The target is an XRE-family HTH domain transcriptional regulator from Methylobacterium.

Target sequence: MMTVTKPKLATDADRAIGSRIAAIRAAQGLSQTTLGHAIGVSFQQVQKYEKGRNRVGASRLQMIADLLKVPVETFFADKVPADGSAAPVQTYFDDPAIMELVAAFRSIPDQTTRSGILSIVKAAAALRNASTES

Starting minibinder: SPEKREFFRAALNQRESIMNSDRGSERSKRKVARLLDELMEMVAKDPGPSEEELIKQLAKILRAIREAQSQ

This is the structural model for those sequences.
């Protein structure tokens, strides 16, 4: 039985970053052991990072981004609920399939193709919104 | 539904764009077109595809486009 004993060091941001690391790593078929080996930590440490139980330092986060071949900004939710009441934007991007889709989209250099695919994705999103309109 | 109509418009437009492109072999462009046709077939069914099925098919399409354009 594990106990959660570090609320002051782990934040919602640490959990979001960890979840995105797990999603992108899994989308590329990498094990936690392989990730740990590449960045110089044990797989148990990777598990703690991915669950948000340990904070990932900036330099190690960059190493993970380099290994996974994504910009480091991919890991950030940018959900700062400052007094502006910008509630947590969303956690849709915790889904590994969605992160894979984003990574594939960013790899396409042709602007016309990117525009066309974006239109398809926007239209698919509108289909989902139409079925859940309240 | 207007949402389905917009989806098919966007998908057909992309299909035509791929087939008219100078990037990629005929084989690779046909693969992209086939995957787009499959996506449209999925959306046309009743019941339509799940969110997971849509996302997976879109990922296949993007992967095929990347492969075609790296030629």
């Amino acid at each position: 039985m594990m106990t959660v004993t570090k609320p002051k060091l782990a934040t919602d941001a640490d959990r979001a970053i960890g979840s995105r690391i797990a999603a992108i790593r899994a989308a590329q078929g990498l094990s936690q052991t392989t990730l740990g080996h590449a960045i110089g930590v044990s797989f148990q440490q990777v598990q703690k990072y991915e669950k948000g139980r340990n904070r990932v330092g900036a330099s190690r986060l960059q190493m993970i981004a380099d290994l996974l071949k994504v910009p480091v900004e991919t890991f950030f939710a940018d959900k700062v609920p400052a007094d502006g009441s910008a509630a947590p934007v969303q956690t849709y991007f915790d889904d590994p399939a969605i992160m894979e889709l984003v990574a594939a989209f960013r790899s396409i250099p042709d602007q016309t193709t990117r525009s066309g695919i974006l239109s398809i994705v926007k239209a698919a999103a509108a289909l989902r919104n139409a079925s859940t309109e309240s | 539904s207007p949402e389905k109509r917009e989806f098919f418009r966007a998908a057909l437009n992309q299909r035509e764009s791929i087939m008219n492109s100078d990037r990629g072999s005929e084989r690779s462009k046909r693969k992209v077109a086939r995957l787009l046709d499959e996506l449209m077939e999925m959306v046309a069914k009743d019941p339509g595809p799940s969110e997971e099925e849509l996302i997976k098919q879109l990922a296949k399409i993007l992967r095929a486009i990347r492969e075609a354009q790296s030629q």

All structures and effects on binding described here are computed predictions, not measurements.

## Round 1: I55V

Editing the binder's third helix with I55V leaves the modelled interaction about the same. Valine is a carbon shorter than isoleucine but still rests against target A97 and I98, so that carbon seems dispensable. The starting design remains the parent, on which the next edit is made.

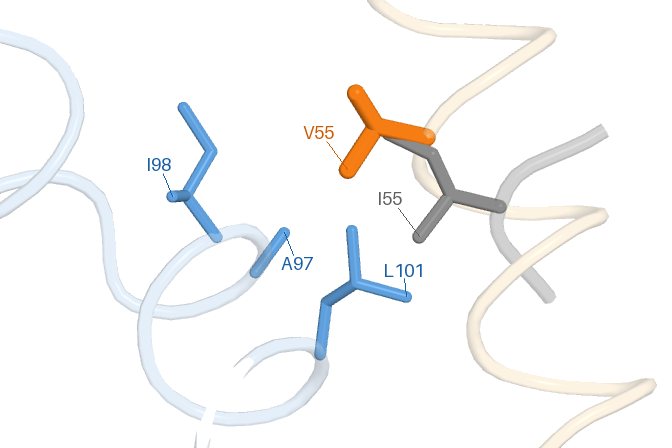
I55V beside target A97, I98 and L101, with the old side chain gray, the new one orange and target residues blue. In every panel, a dashed line is a polar contact in that particular model; the text counts only contacts that most of the models share.

## Round 2: R66A

R66A, also in helix 3, has a neutral predicted effect. Alanine touches target S107 as arginine did, suggesting that the long, charged side chain adds little. Binder L58 and A59 gain contacts with target V121 and L101, respectively, but the edit is not kept.

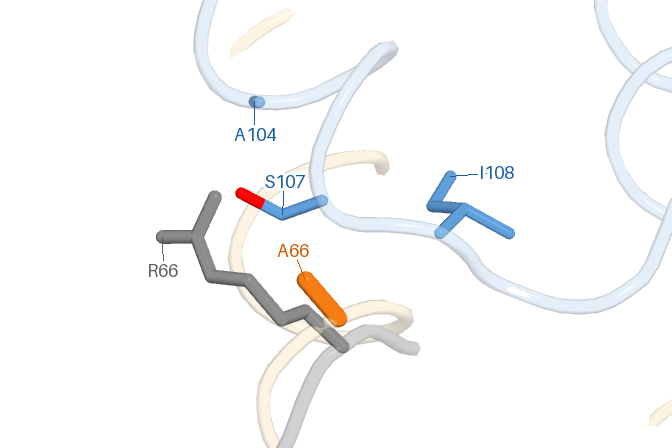
R66A with target A104, S107 and I108.

## Round 3: F7M and L62F

With F7M in helix 1 and L62F in helix 3, the modelled interaction gets weaker. In the parent, F7 lies against target A123, A124 and L127, while L62 sits among target L101, A104, F105 and I117. The variant cannot be placed reliably on the target, so its contacts are unknown. Losing a ring at 7 or crowding one in at 62 could be responsible. Both edits are dropped.

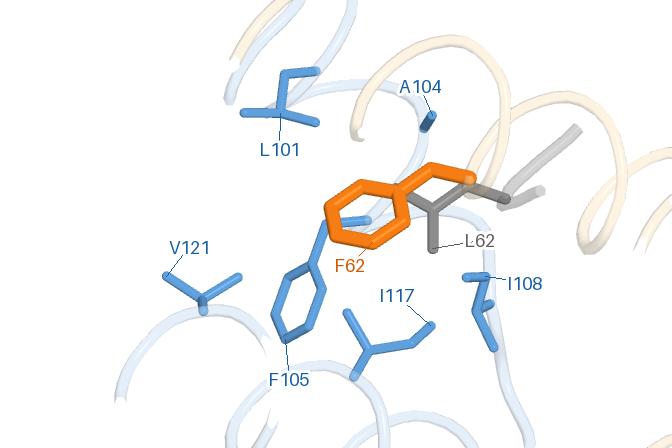
L62F among target L101, A104, F105, I108, I117 and V121.

## Round 4: E3S and A59S

Together, E3S and A59S make little predicted difference. In helix 1, E3 reaches target A126, L127 and A130, whereas the shorter serine meets only L127. In helix 3, residue 59 merely grazes target L101 as either alanine or serine. The lost contacts appear to matter little, and the parent stands.

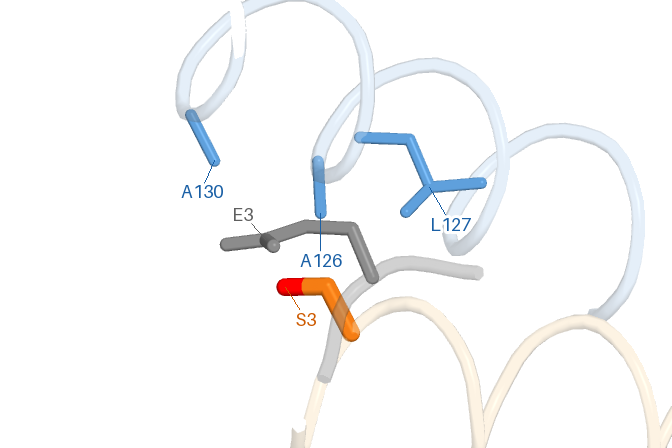
E3S near target A126, L127 and A130.

## Round 5: E3Q

The predicted effect of E3Q is negligible. Glutamine keeps glutamate's shape and its contacts with target A126, L127 and A130, so the negative charge seems unnecessary. Binder L54 now touches target R128, and binder L58 touches target V121, without evident benefit. E3 stays.

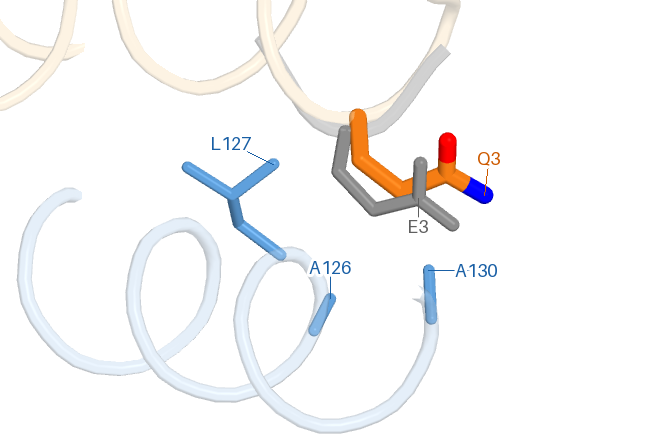
E3Q alongside target A126, L127 and A130.

## Round 6: G48R

G48R, in the loop before helix 3, makes the modelled interaction stronger. Glycine has no lasting contact with the target, but arginine lies against target R128 and S131. The backbone of binder P49 gains a hydrogen bond to R128, and binder L54 packs against that residue as E51 ceases to. Binder L58 also meets target V121.

Although both arginines are positive, their long side chains offer surface for packing. The L54 and L58 contacts brought no gain in round 5, so the new loop contacts are the likelier cause. This design becomes the parent.

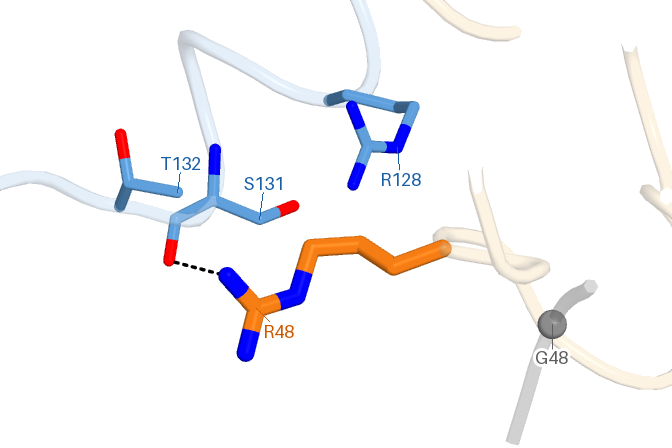
G48R near target R128, S131 and T132, with the old binder laid onto the new pose.

## Round 7: A59T

The predicted effect of A59T is positive. Alanine in this parent already touches target E100, as does threonine. Nearby, target L101 gains a contact with binder I55 and loses one with binder L62. Threonine's branched side chain may fit more snugly against E100, though the contacts alone do not explain the gain. T59 is carried forward.

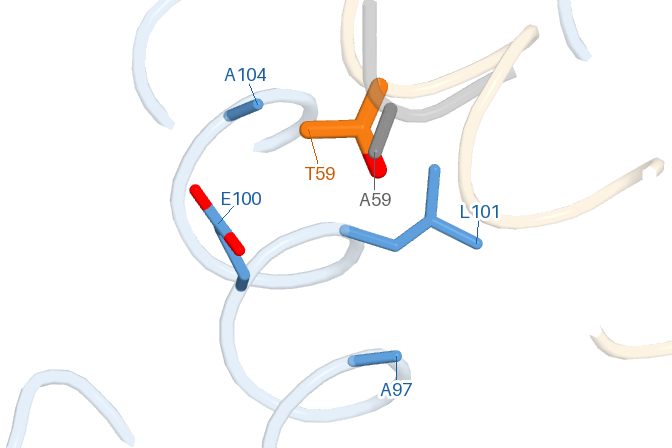
A59T with target A97, E100, L101 and A104.

## Round 8: L58F and R63K

Combining L58F and R63K in helix 3 strengthens the modelled interaction. Leucine touches only target V121, while the phenylalanine ring spreads across target I120, V121 and A124. Lysine preserves arginine's packing and salt bridge with target E100. Fuller coverage of a hydrophobic patch plausibly explains the gain, but neither edit is tested alone. Both enter the parent, in which the charge of binder R48 now lies close to that of target R128.

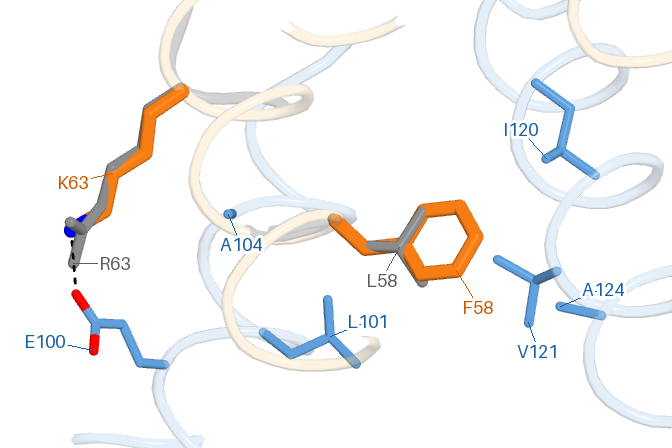
L58F and R63K facing target E100, L101, A104, I120, V121 and A124.

## Round 9: T59S

After T59S, the modelled interaction is weaker. Threonine sits against target E100, whereas serine only brushes target A97, E100 and L101. Serine retains the hydroxyl but lacks the methyl group, so threonine's advantage probably lies in its bulk and shape. This fits the similar behavior of serine and alanine in round 4. The parent keeps T59.

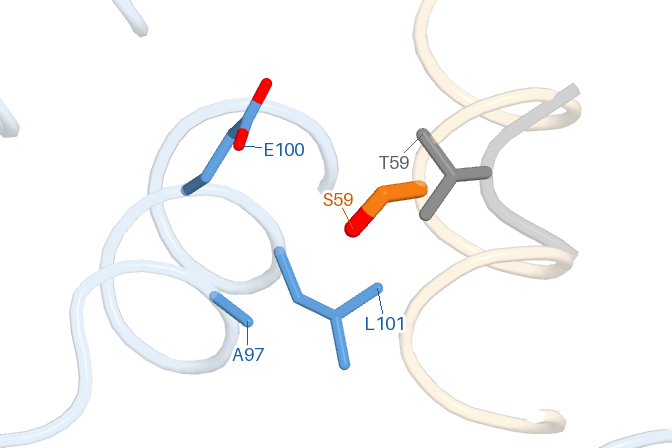
T59S beside target A97, E100 and L101.

## Round 10: R66A

Made on the current parent, R66A leaves the modelled interaction essentially unchanged. The contact with target S107 survives, and binder L62 regains target L101. As in round 2, the arginine appears to be neither needed nor harmful, and the edit is not adopted.

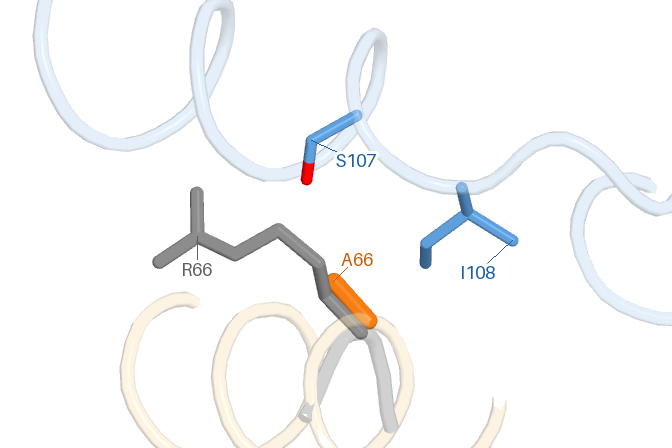
R66A next to target S107 and I108.

## Round 11: I55M and Q69V

I55M and Q69V, both in helix 3, have a negative predicted effect. Methionine keeps isoleucine's contacts with target A97 and I98 but loses L101. Valine cannot form glutamine's hydrogen bond to target T113 and only skims target P109. Either loss could account for the result, and both edits are discarded.

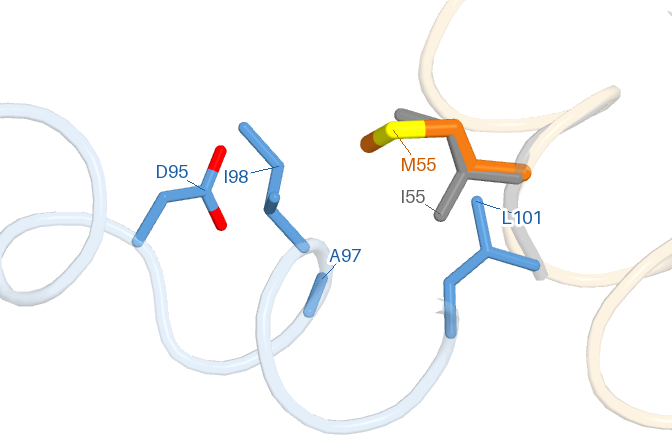
I55M near target D95, A97, I98 and L101.

## Round 12: E51D and F58A

The modelled interaction gets much weaker with E51D and F58A in helix 3. E51 hardly reaches target R128, whereas aspartate packs against it and forms a salt bridge. Alanine at 58 gives up the ring's contacts with target I120, V121 and A124, and only grazes L101. Binder Q14 also loses target G116, and binder L54 loses R128.

The edits are not separated, but removing the ring probably leaves a hydrophobic gap for which a salt bridge cannot compensate. The parent is retained.

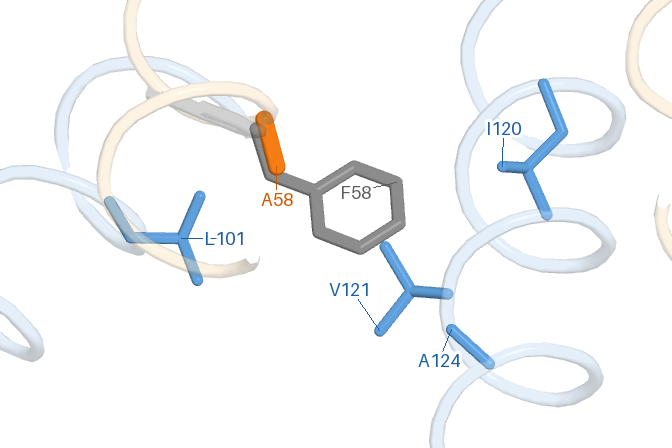
F58A with target L101, I120, V121 and A124.

## Round 13: E3R

Reversing a charge with E3R has no appreciable predicted effect. Arginine covers target A126, L127 and A130 just as glutamate does. Binder F7 picks up target L127, and the charges of binder R48 and target R128 move apart. Position 3 seems indifferent to charge, consistent with its uncharged partners, and the parent is unchanged.

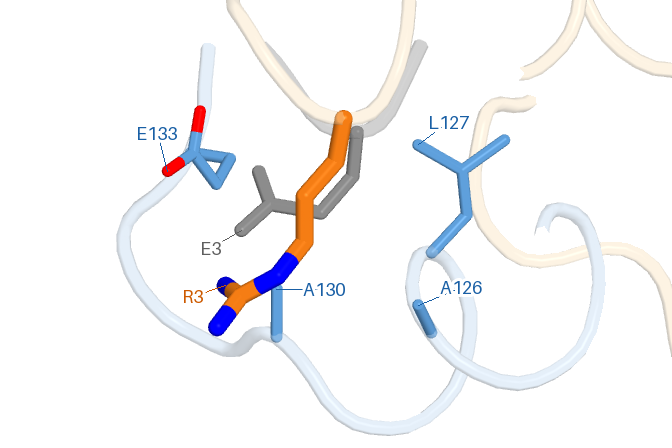
E3R near target A126, L127, A130 and E133.

## Round 14: L62M and R66A

Pairing L62M with R66A gives a stronger modelled interaction. Methionine retains leucine's contacts with target A104, F105, I108 and I117 and adds L101. Alanine keeps target S107 and also meets I108. Binder Q69 now packs against target P109 and T113 and hydrogen bonds to the backbone of target D110.

Because R66A alone was neutral on this parent, the gain points to methionine, possibly helped by the smaller neighbor. Its flexible, unbranched chain may let the end of helix 3 settle closer. Both edits are carried forward.

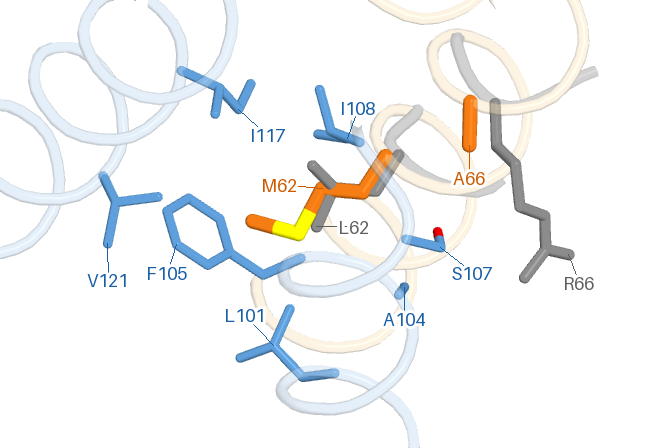
L62M and R66A against target L101, A104, F105, S107, I108, I117 and V121.

## Round 15: E3R and M62L

For E3R with M62L, the predicted effect is negative. Each new side chain touches the same target residues as the one it replaces, and binder F7 gains target L127. However, binder A66 loses target I108, and binder Q69 loses both its hydrogen bond to target D110 and its packing against target T113. Since E3R was neutral earlier, leucine is the probable cause, acting through the fit of the helix end. Neither edit is kept.

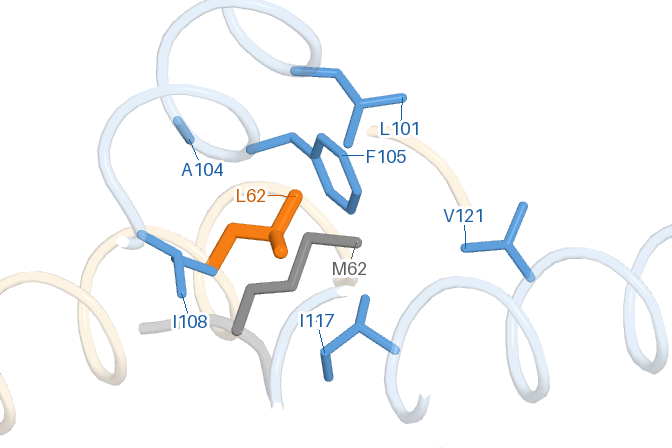
M62L among target L101, A104, F105, I108, I117 and V121.

## Round 16: M62L and Q69L

M62L together with Q69L weakens the modelled interaction. Residue 62 keeps its partners, but leucine at 69 forfeits glutamine's hydrogen bonds to target D110 and T113, making only glancing contact with them and I108. Binder A66 loses target I108, and binder A11 loses target I120. The missing hydrogen bonds may matter, although M62L alone could explain the decline. The parent stays.

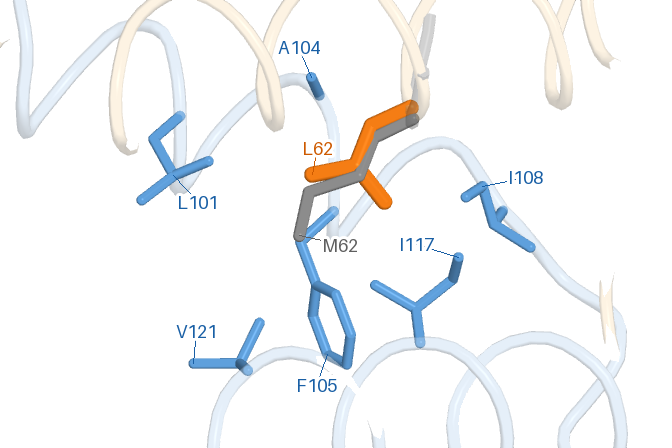
M62L surrounded by target L101, A104, F105, I108, I117 and V121.

## What the target favors

The best design comes from round 14 and carries G48R, L58F, A59T, L62M, R63K and R66A. Its modelled interaction is far stronger than that of the starting design, and its interface is predicted with confidence.

Final sequence: SPEKREFFRAALNQRESIMNSDRGSERSKRKVARLLDELMEMVAKDPRPSEEELIKQFTKIMKAIAEAQSQ

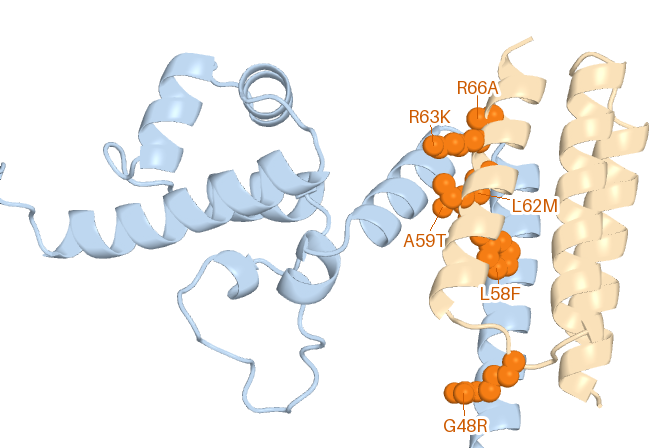
The final complex, with the target pale blue, the binder pale orange and side chains that differ from the start as orange spheres.

The predictions favor a hydrophobic center on binder helix 3: a large aromatic side chain at 58 over target I120, V121 and A124, and flexible methionine at 62 among target L101, A104, F105, I108 and I117. Isoleucine at 55, or valine in the starting design, covers target A97 and I98. From helix 1, F7, A10, A11 and Q14 close around target I120, though none is tested alone.

At the edges, the predictions favor arginine at 48 beside target R128 and threonine at 59 against target E100. The best design also keeps a positive side chain at 63 for the E100 salt bridge, and glutamine at 69 for hydrogen bonds to target D110 and T113. Position 3 tolerates varied size and charge, and alanine suffices at 66.

The predictions argue against serine or alanine at 59 and a return to leucine at 62. On the evidence of paired edits only, they also disfavor shrinking F58, making 69 hydrophobic, and combining F7M with L62F.